Scientist: The target is the phosphocarrier protein HPr from Oscillospiraceae. Where does our 70-residue helical minibinder sit on it?

Target sequence: MIQFDHIVQDPEGLHARPAGKLVKFAQACSSEIRILSGEKSASAKKLFAVMGLGIKRGDTITLLVEGENENPDCEKLKAFCKESI

Starting binder: GVVEELKKEFLRVAEANRGGSLSEILKAYAKFEDVVEEVAKKQGGKAKVIVERMLDFMTDWAEKILDPRQ

Predicted starting complex, target first:
Amino acid sequence: MIQFDHIVQDPEGLHARPAGKLVKFAQACSSEIRILSGEKSASAKKLFAVMGLGIKRGDTITLLVEGENENPDCEKLKAFCKESI
Amino acid sequence: GVVEELKKEFLRVAEANRGGSLSEILKAYAKFEDVVEEVAKKQGGKAKVIVERMLDFMTDWAEKILDPRQ
Repeated sequence: MIQFDHIVQDPEGLHARPAGKLVKFAQACSSEIRILSGEKSASAKKLFAVMGLGIKRGDTITLLVEGENENPDCEKLKAFCKESI
Repeated sequence: GVVEELKKEFLRVAEANRGGSLSEILKAYAKFEDVVEEVAKKQGGKAKVIVERMLDFMTDWAEKILDPRQ
């Protein structure tokens, strides 16, 4: 299991479009990917669970990546987060 | 087909929750995502395509309906 933190840059936070992009990316990964924000968590593979976290611009989130391909999946996820959220 | 049936059912869930709080709406839609996954699993080799098509549909719907109305 690998984790890293990301500060959300999207001015609308993780609303429908950015959340959908993240979910589509996560669903293409074989690893389990979870998002933590404060006391809440959600699978990054479920659109409405991600939206339900209520994440806003400037919030720090923790991404947890676990699986046989966790190393390459985590590196791709870091790049995705930097470029897209 | 299965995707068209799932789209119809999603829209029924959305209409039934019209006027609800954002929290209530998102809970109902999250439950529907579990239904999509279970239905897709029963389709065997087509499961990935079904999930992907439903994700695209629900993302577009959420952008059009939840963002402009908030």

Colleague: On a mostly helical site, where the target's hydrophobic Leu47, Phe48 and Met51 are flanked by positively charged Arg17, Lys24 and Lys46. All structures and effects on binding here are computed, so they are plausible guesses rather than measurements.

Scientist: Does the V51R variant improve binding?

Colleague: Yes, it is a predicted improvement and becomes the running best. On binder helix 3, valine and arginine both just graze target Gln27, so contacts don't explain the gain.

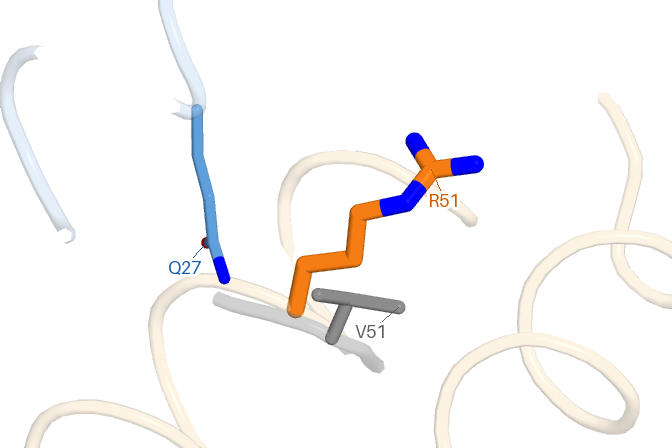
V51R near target Gln27, with the old side chain gray, the new one orange and the target's residues blue. The close-ups each come from a single predicted structure, whose polar contacts are dashed; some don't hold up in repeat predictions, and the text doesn't count them.

Scientist: Does F10I/A62L weaken or strengthen the association?

Colleague: It greatly weakens the predicted association. In binder helix 1, Ile10 mostly loses phenylalanine's contact with target Phe48. In helix 3, Leu62 adds target Ala16 and Leu47 to alanine's Phe48 and Met51, perhaps crowding a tight space.

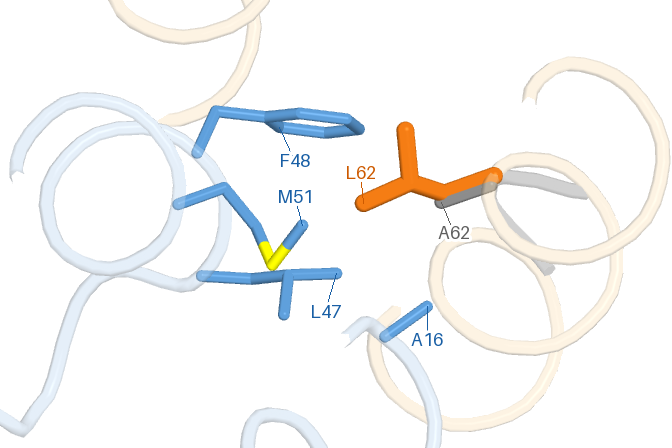
A62L among target Ala16, Leu47, Phe48 and Met51.

Scientist: Would A30M/M58I strengthen the binder's grip?

Colleague: No, the modelled grip is far weaker. Both positions still touch target Phe48, and binder Met30 also reaches target Ala49. Extra bulk or isoleucine's branching may fit poorly.

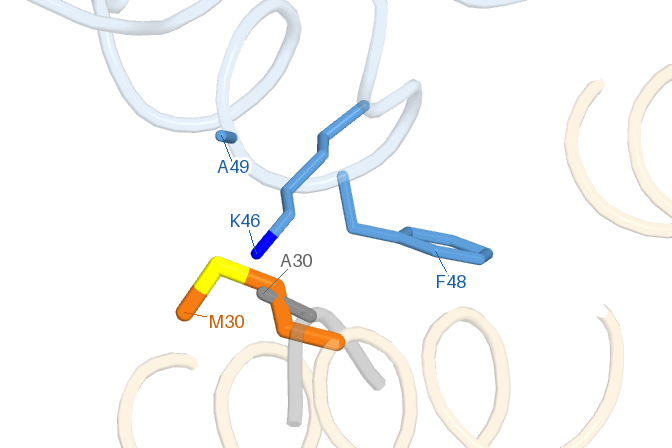
A30M beside target Lys46, Phe48 and Ala49.

Scientist: Is R51H/Q70V an improvement?

Colleague: No, predicted binding is about the same, so the running best stays. Binder His51 grazes target Gln27 as arginine does, while the binder's last residue leaves target His15. Binder Glu37 gains a salt bridge to target Lys46, possibly offsetting packing lost elsewhere.

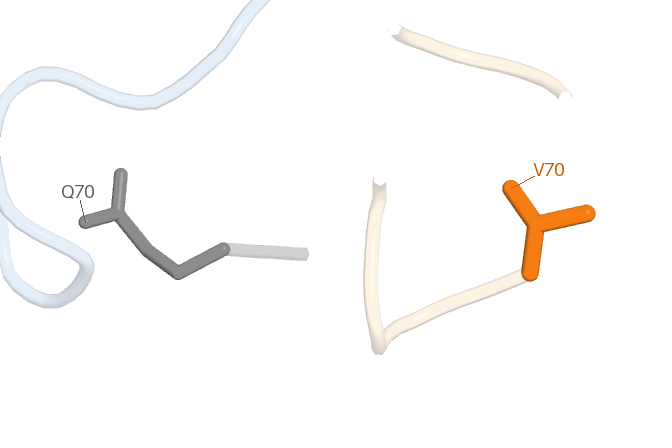
Q70V, with the old binder laid onto the new pose.

Scientist: What does E33N/D56P do to the association?

Colleague: It weakens it sharply in the prediction. Binder Asn33 retains glutamate's hydrogen bonds to the backbone of target Leu47 and Phe48, but packs less. Proline removes binder Asp56's salt bridge to target Lys24 and may distort helix 3.

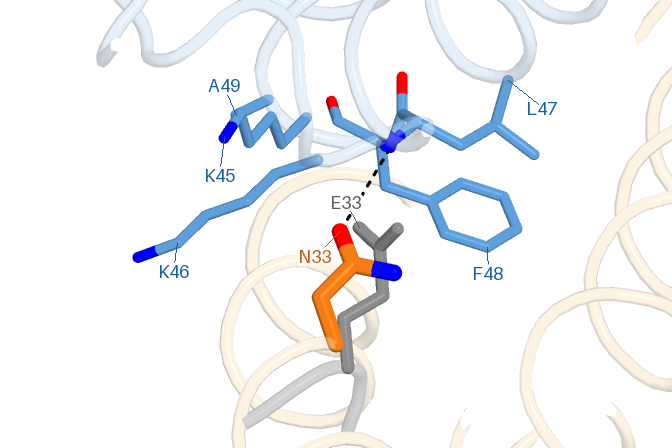
E33N beside target Lys46, Leu47 and Phe48.

Scientist: Would A30E/E33R tighten the grip?

Colleague: No, the expected grip is much weaker. Binder Glu30 hydrogen-bonds to target Phe48's backbone, but position 33 loses its backbone bonds and brings positive charge near target Lys46, probably repelling it. Binder Asp34's salt bridge to that lysine also goes.

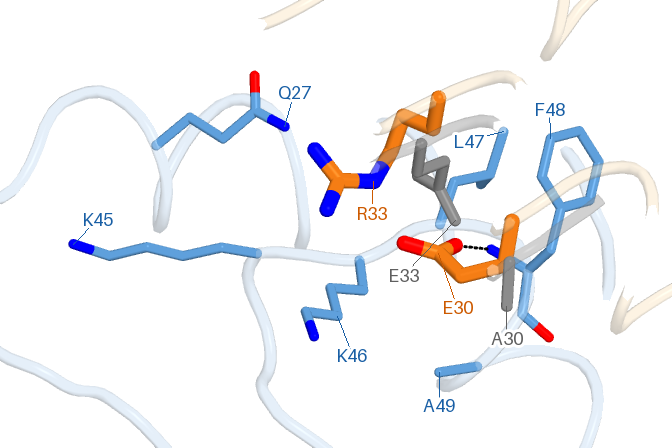
A30E/E33R near target Lys46, Leu47 and Phe48.

Scientist: Does A62K/L66P improve binding?

Colleague: No, it is a large predicted regression. Binder Lys62 reaches target Ala16 and Leu47 but leaves Met51, and position 66 loses its faint contact with target Phe48. Charge against a hydrophobic patch and proline in a helix are both plausible costs.

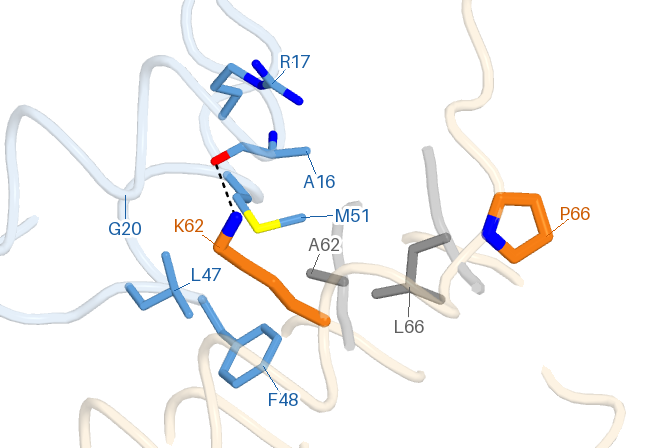
A62K/L66P with target Ala16, Leu47, Phe48 and Met51.

Scientist: Does E33W/D34W weaken or strengthen the association?

Colleague: It is predicted to weaken it severely. Bulky rings replace the helix 2 acids that engage target Lys46 and the neighboring backbone. The binder cannot be placed reliably, so its new contacts are unknown.

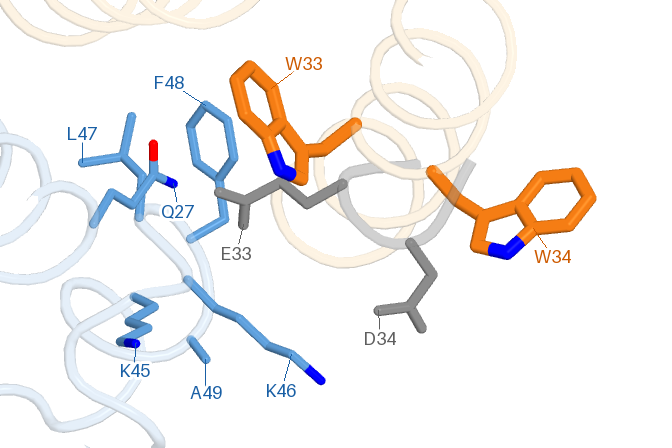
E33W/D34W with target Lys46, Leu47 and Phe48.

Scientist: Would E33M/Q70I strengthen the grip?

Colleague: No, computed binding stays roughly level, and neither change is kept. Binder Met33 touches only target Phe48, without the backbone bonds, and binder Asp34 loses its salt bridge. Binder Ile70 leaves target His15 to brush Met51 and Lys56. Apparently those polar bonds can be spared in some settings.

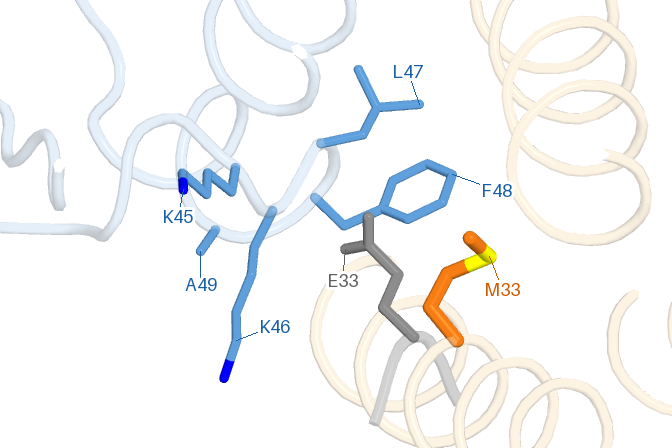
E33M beside target Lys46, Leu47 and Phe48.

Scientist: Is L55W/T59W an improvement?

Colleague: No, predicted binding is far worse. Binder position 55 trades target Leu47 for Gly20 and Gln27, while position 59 leaves target Arg17 and reaches Ala16, Lys21 and Leu47. The rings may be too large for this face of helix 3.

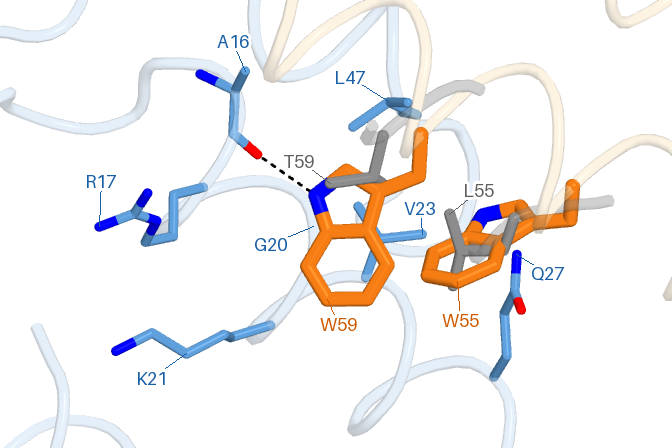
L55W/T59W against target Ala16, Gly20, Val23 and Leu47.

Scientist: Which way does G20K/L66I move the association?

Colleague: It strengthens the modelled association, and both changes join V51R in the running best. Binder Ile66 rests against target Met51, whereas leucine only skims target Phe48. That hydrophobic fit may help, though binder Lys20, in a loop without steady target contact, could also contribute.

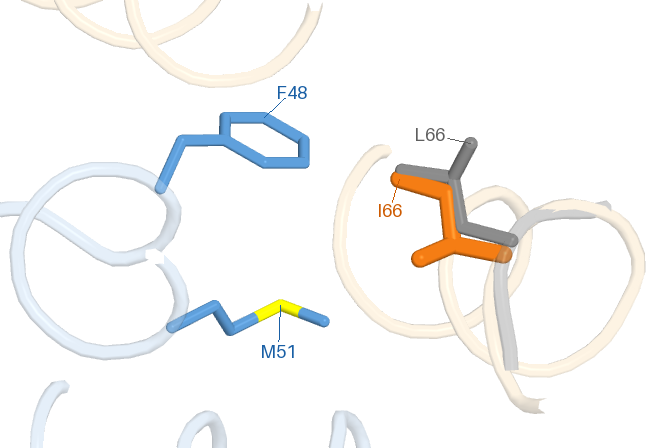
L66I beside target Phe48 and Met51.

Scientist: Would Y29W/M58I give a firmer grip?

Colleague: No, a far weaker one is predicted. Both positions still meet target Phe48, but binder Phe10 no longer does. Reshaping the pocket around that ring may be costly.

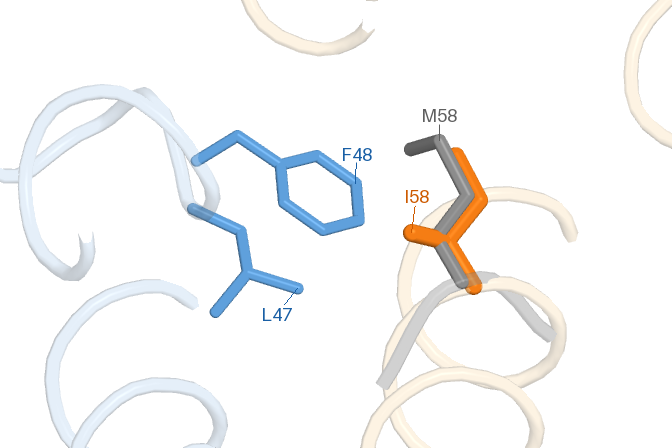
M58I beside target Leu47 and Phe48.

Scientist: Does E33A/A62K improve binding?

Colleague: No, computed binding falls steeply, with no reliable placement for the binder. Alanine cannot make binder Glu33's side-chain hydrogen bonds, and lysine probably suits position 62, facing target Phe48 and Met51, poorly.

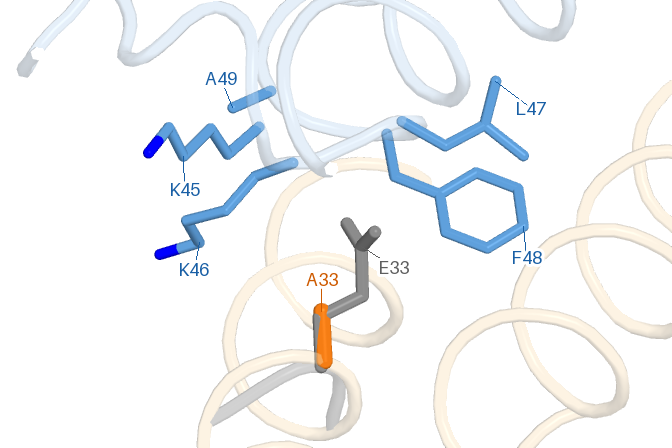
E33A laid onto the earlier design's pose, near target Lys46, Leu47 and Phe48.

Scientist: Does L55W alone weaken or strengthen the association?

Colleague: It greatly weakens the predicted association. Tryptophan keeps leucine's contacts with target Val23 and Leu47 but exchanges Lys24 for Gln27. With this change isolated, the likely lesson is that leucine's size fits better.

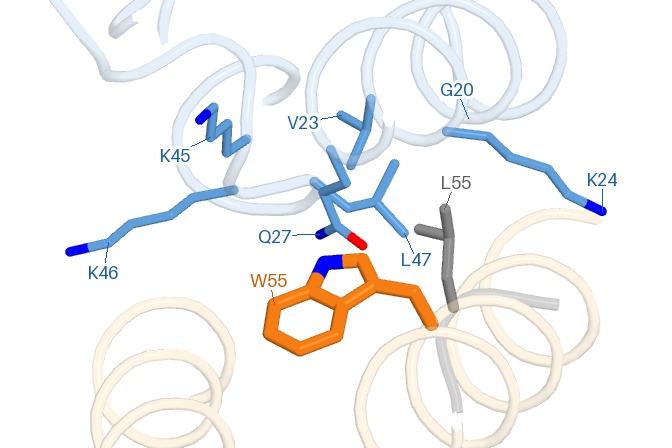
L55W among target Val23, Lys24, Gln27 and Leu47.

Scientist: Would E63R strengthen the grip?

Colleague: No, it weakens the modelled grip. Binder Glu63's salt bridge with target Arg17 gives way to neighboring positive charges, which presumably repel. Binder Asp67 also loses its hydrogen bond to target Ala16's backbone.

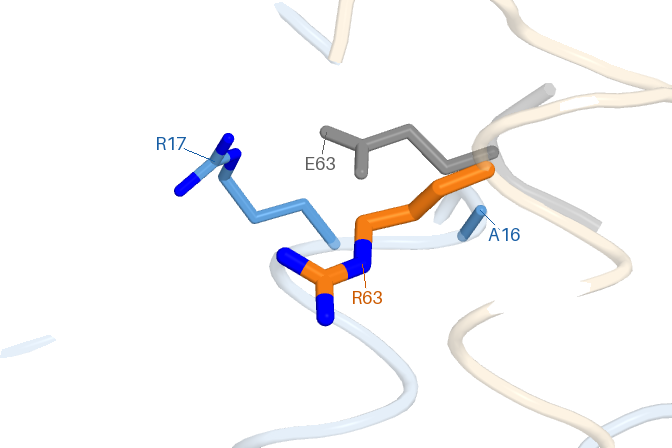
E63R beside target Ala16 and Arg17.

Scientist: Is D34H/A62P an improvement?

Colleague: No, it is a large expected regression. Binder position 34 loses its salt bridge to target Lys46, and position 62 loses target Phe48 and Met51. Neither replacement makes steady contact, and proline may bend helix 3.

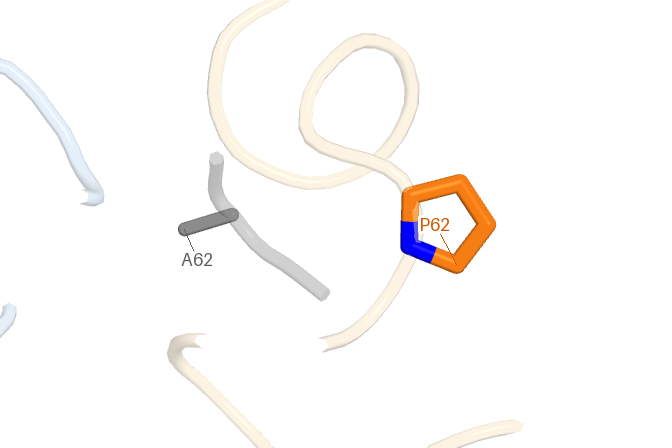
A62P, with the old binder laid onto the new pose.

Scientist: Does G19N/G45K weaken or strengthen the association?

Colleague: It strengthens it in the prediction, and both changes enter the running best. Neither binder loop position steadily touches the target before or after, so contacts offer no explanation. Replacing flexible glycines might steady the fold.

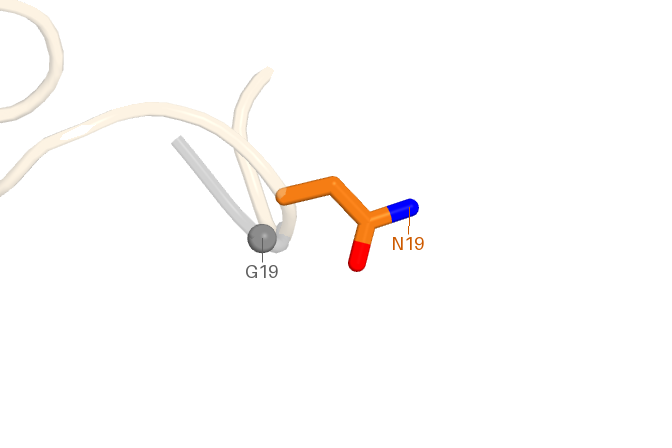
G19N, with no target residue close enough to draw.

Scientist: Would A30F/M58E tighten the grip?

Colleague: No, the computed grip loosens. Binder position 30 still touches target Phe48 and Ala49, and position 58 still meets Phe48. Crowding by phenylalanine, or an acid beside the target's ring, could be responsible.

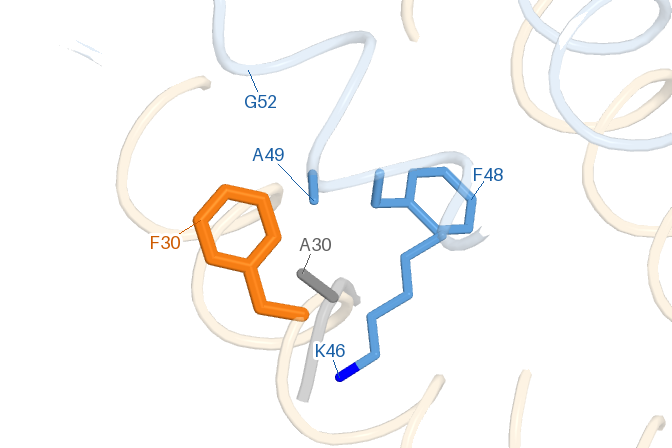
A30F near target Phe48 and Ala49.

Scientist: Does L55W/M58Y improve binding?

Colleague: No, predicted binding is far worse. Binder Tyr58 keeps methionine's contact with target Phe48, but binder Trp55 leaves target Leu47, and other helix 3 contacts with target Lys24, Met51 and Ala16 disappear. L55W does badly alone, so tyrosine's share is unclear.

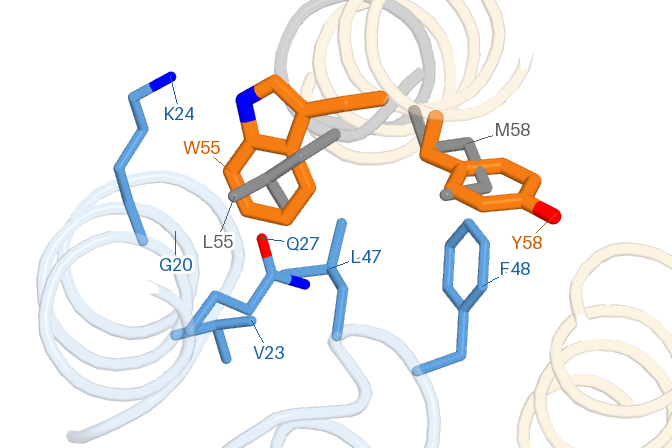
L55W/M58Y with target Val23, Lys24, Leu47 and Phe48.

Scientist: Which design is best overall?

Colleague: The one carrying G19N/G20K/G45K/V51R/L66I. It is predicted to bind far better than the start, with a confidently modelled interface.

Its sequence: GVVEELKKEFLRVAEANRNKSLSEILKAYAKFEDVVEEVAKKQGKKAKVIRERMLDFMTDWAEKIIDPRQ

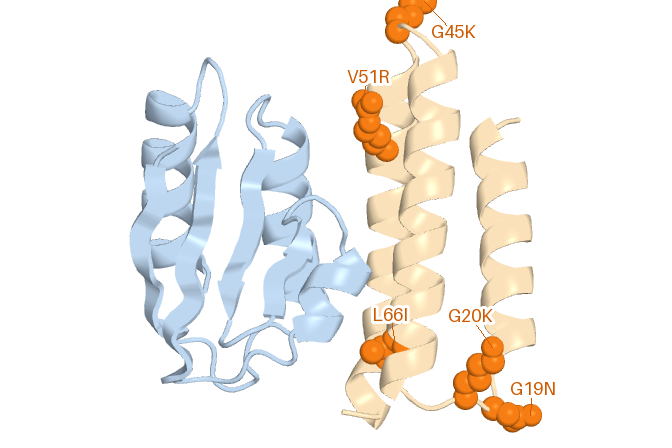
The final complex, with the target pale blue, the binder pale orange and side chains that differ from the start as orange spheres.

Scientist: So what does this target want from a binder?

Colleague: The predictions favor a hydrophobic pocket around target Phe48, built from binder Phe10, Leu26, Tyr29 and Met58, with small alanines at 30 and 62. Binder Leu55 covers target Val23 and Leu47, and binder Ile66 meets target Met51.

Around that core they favor acids: binder Asp34 for target Lys46, binder Asp56 for target Lys24, and binder Asp60 and Glu63 for target Arg17. Binder Glu33 and Asp67 hydrogen-bond to the target's backbone, although methionine at 33 is tolerated alongside Q70I. Further out, they favor binder Arg51 and the variants replacing loop glycines.

They disfavor tryptophan at binder position 55 and arginine at 63. From combined changes, and so less certainly, they also argue against proline in helix 3, bulk at 30 or 62, and replacing binder Met58.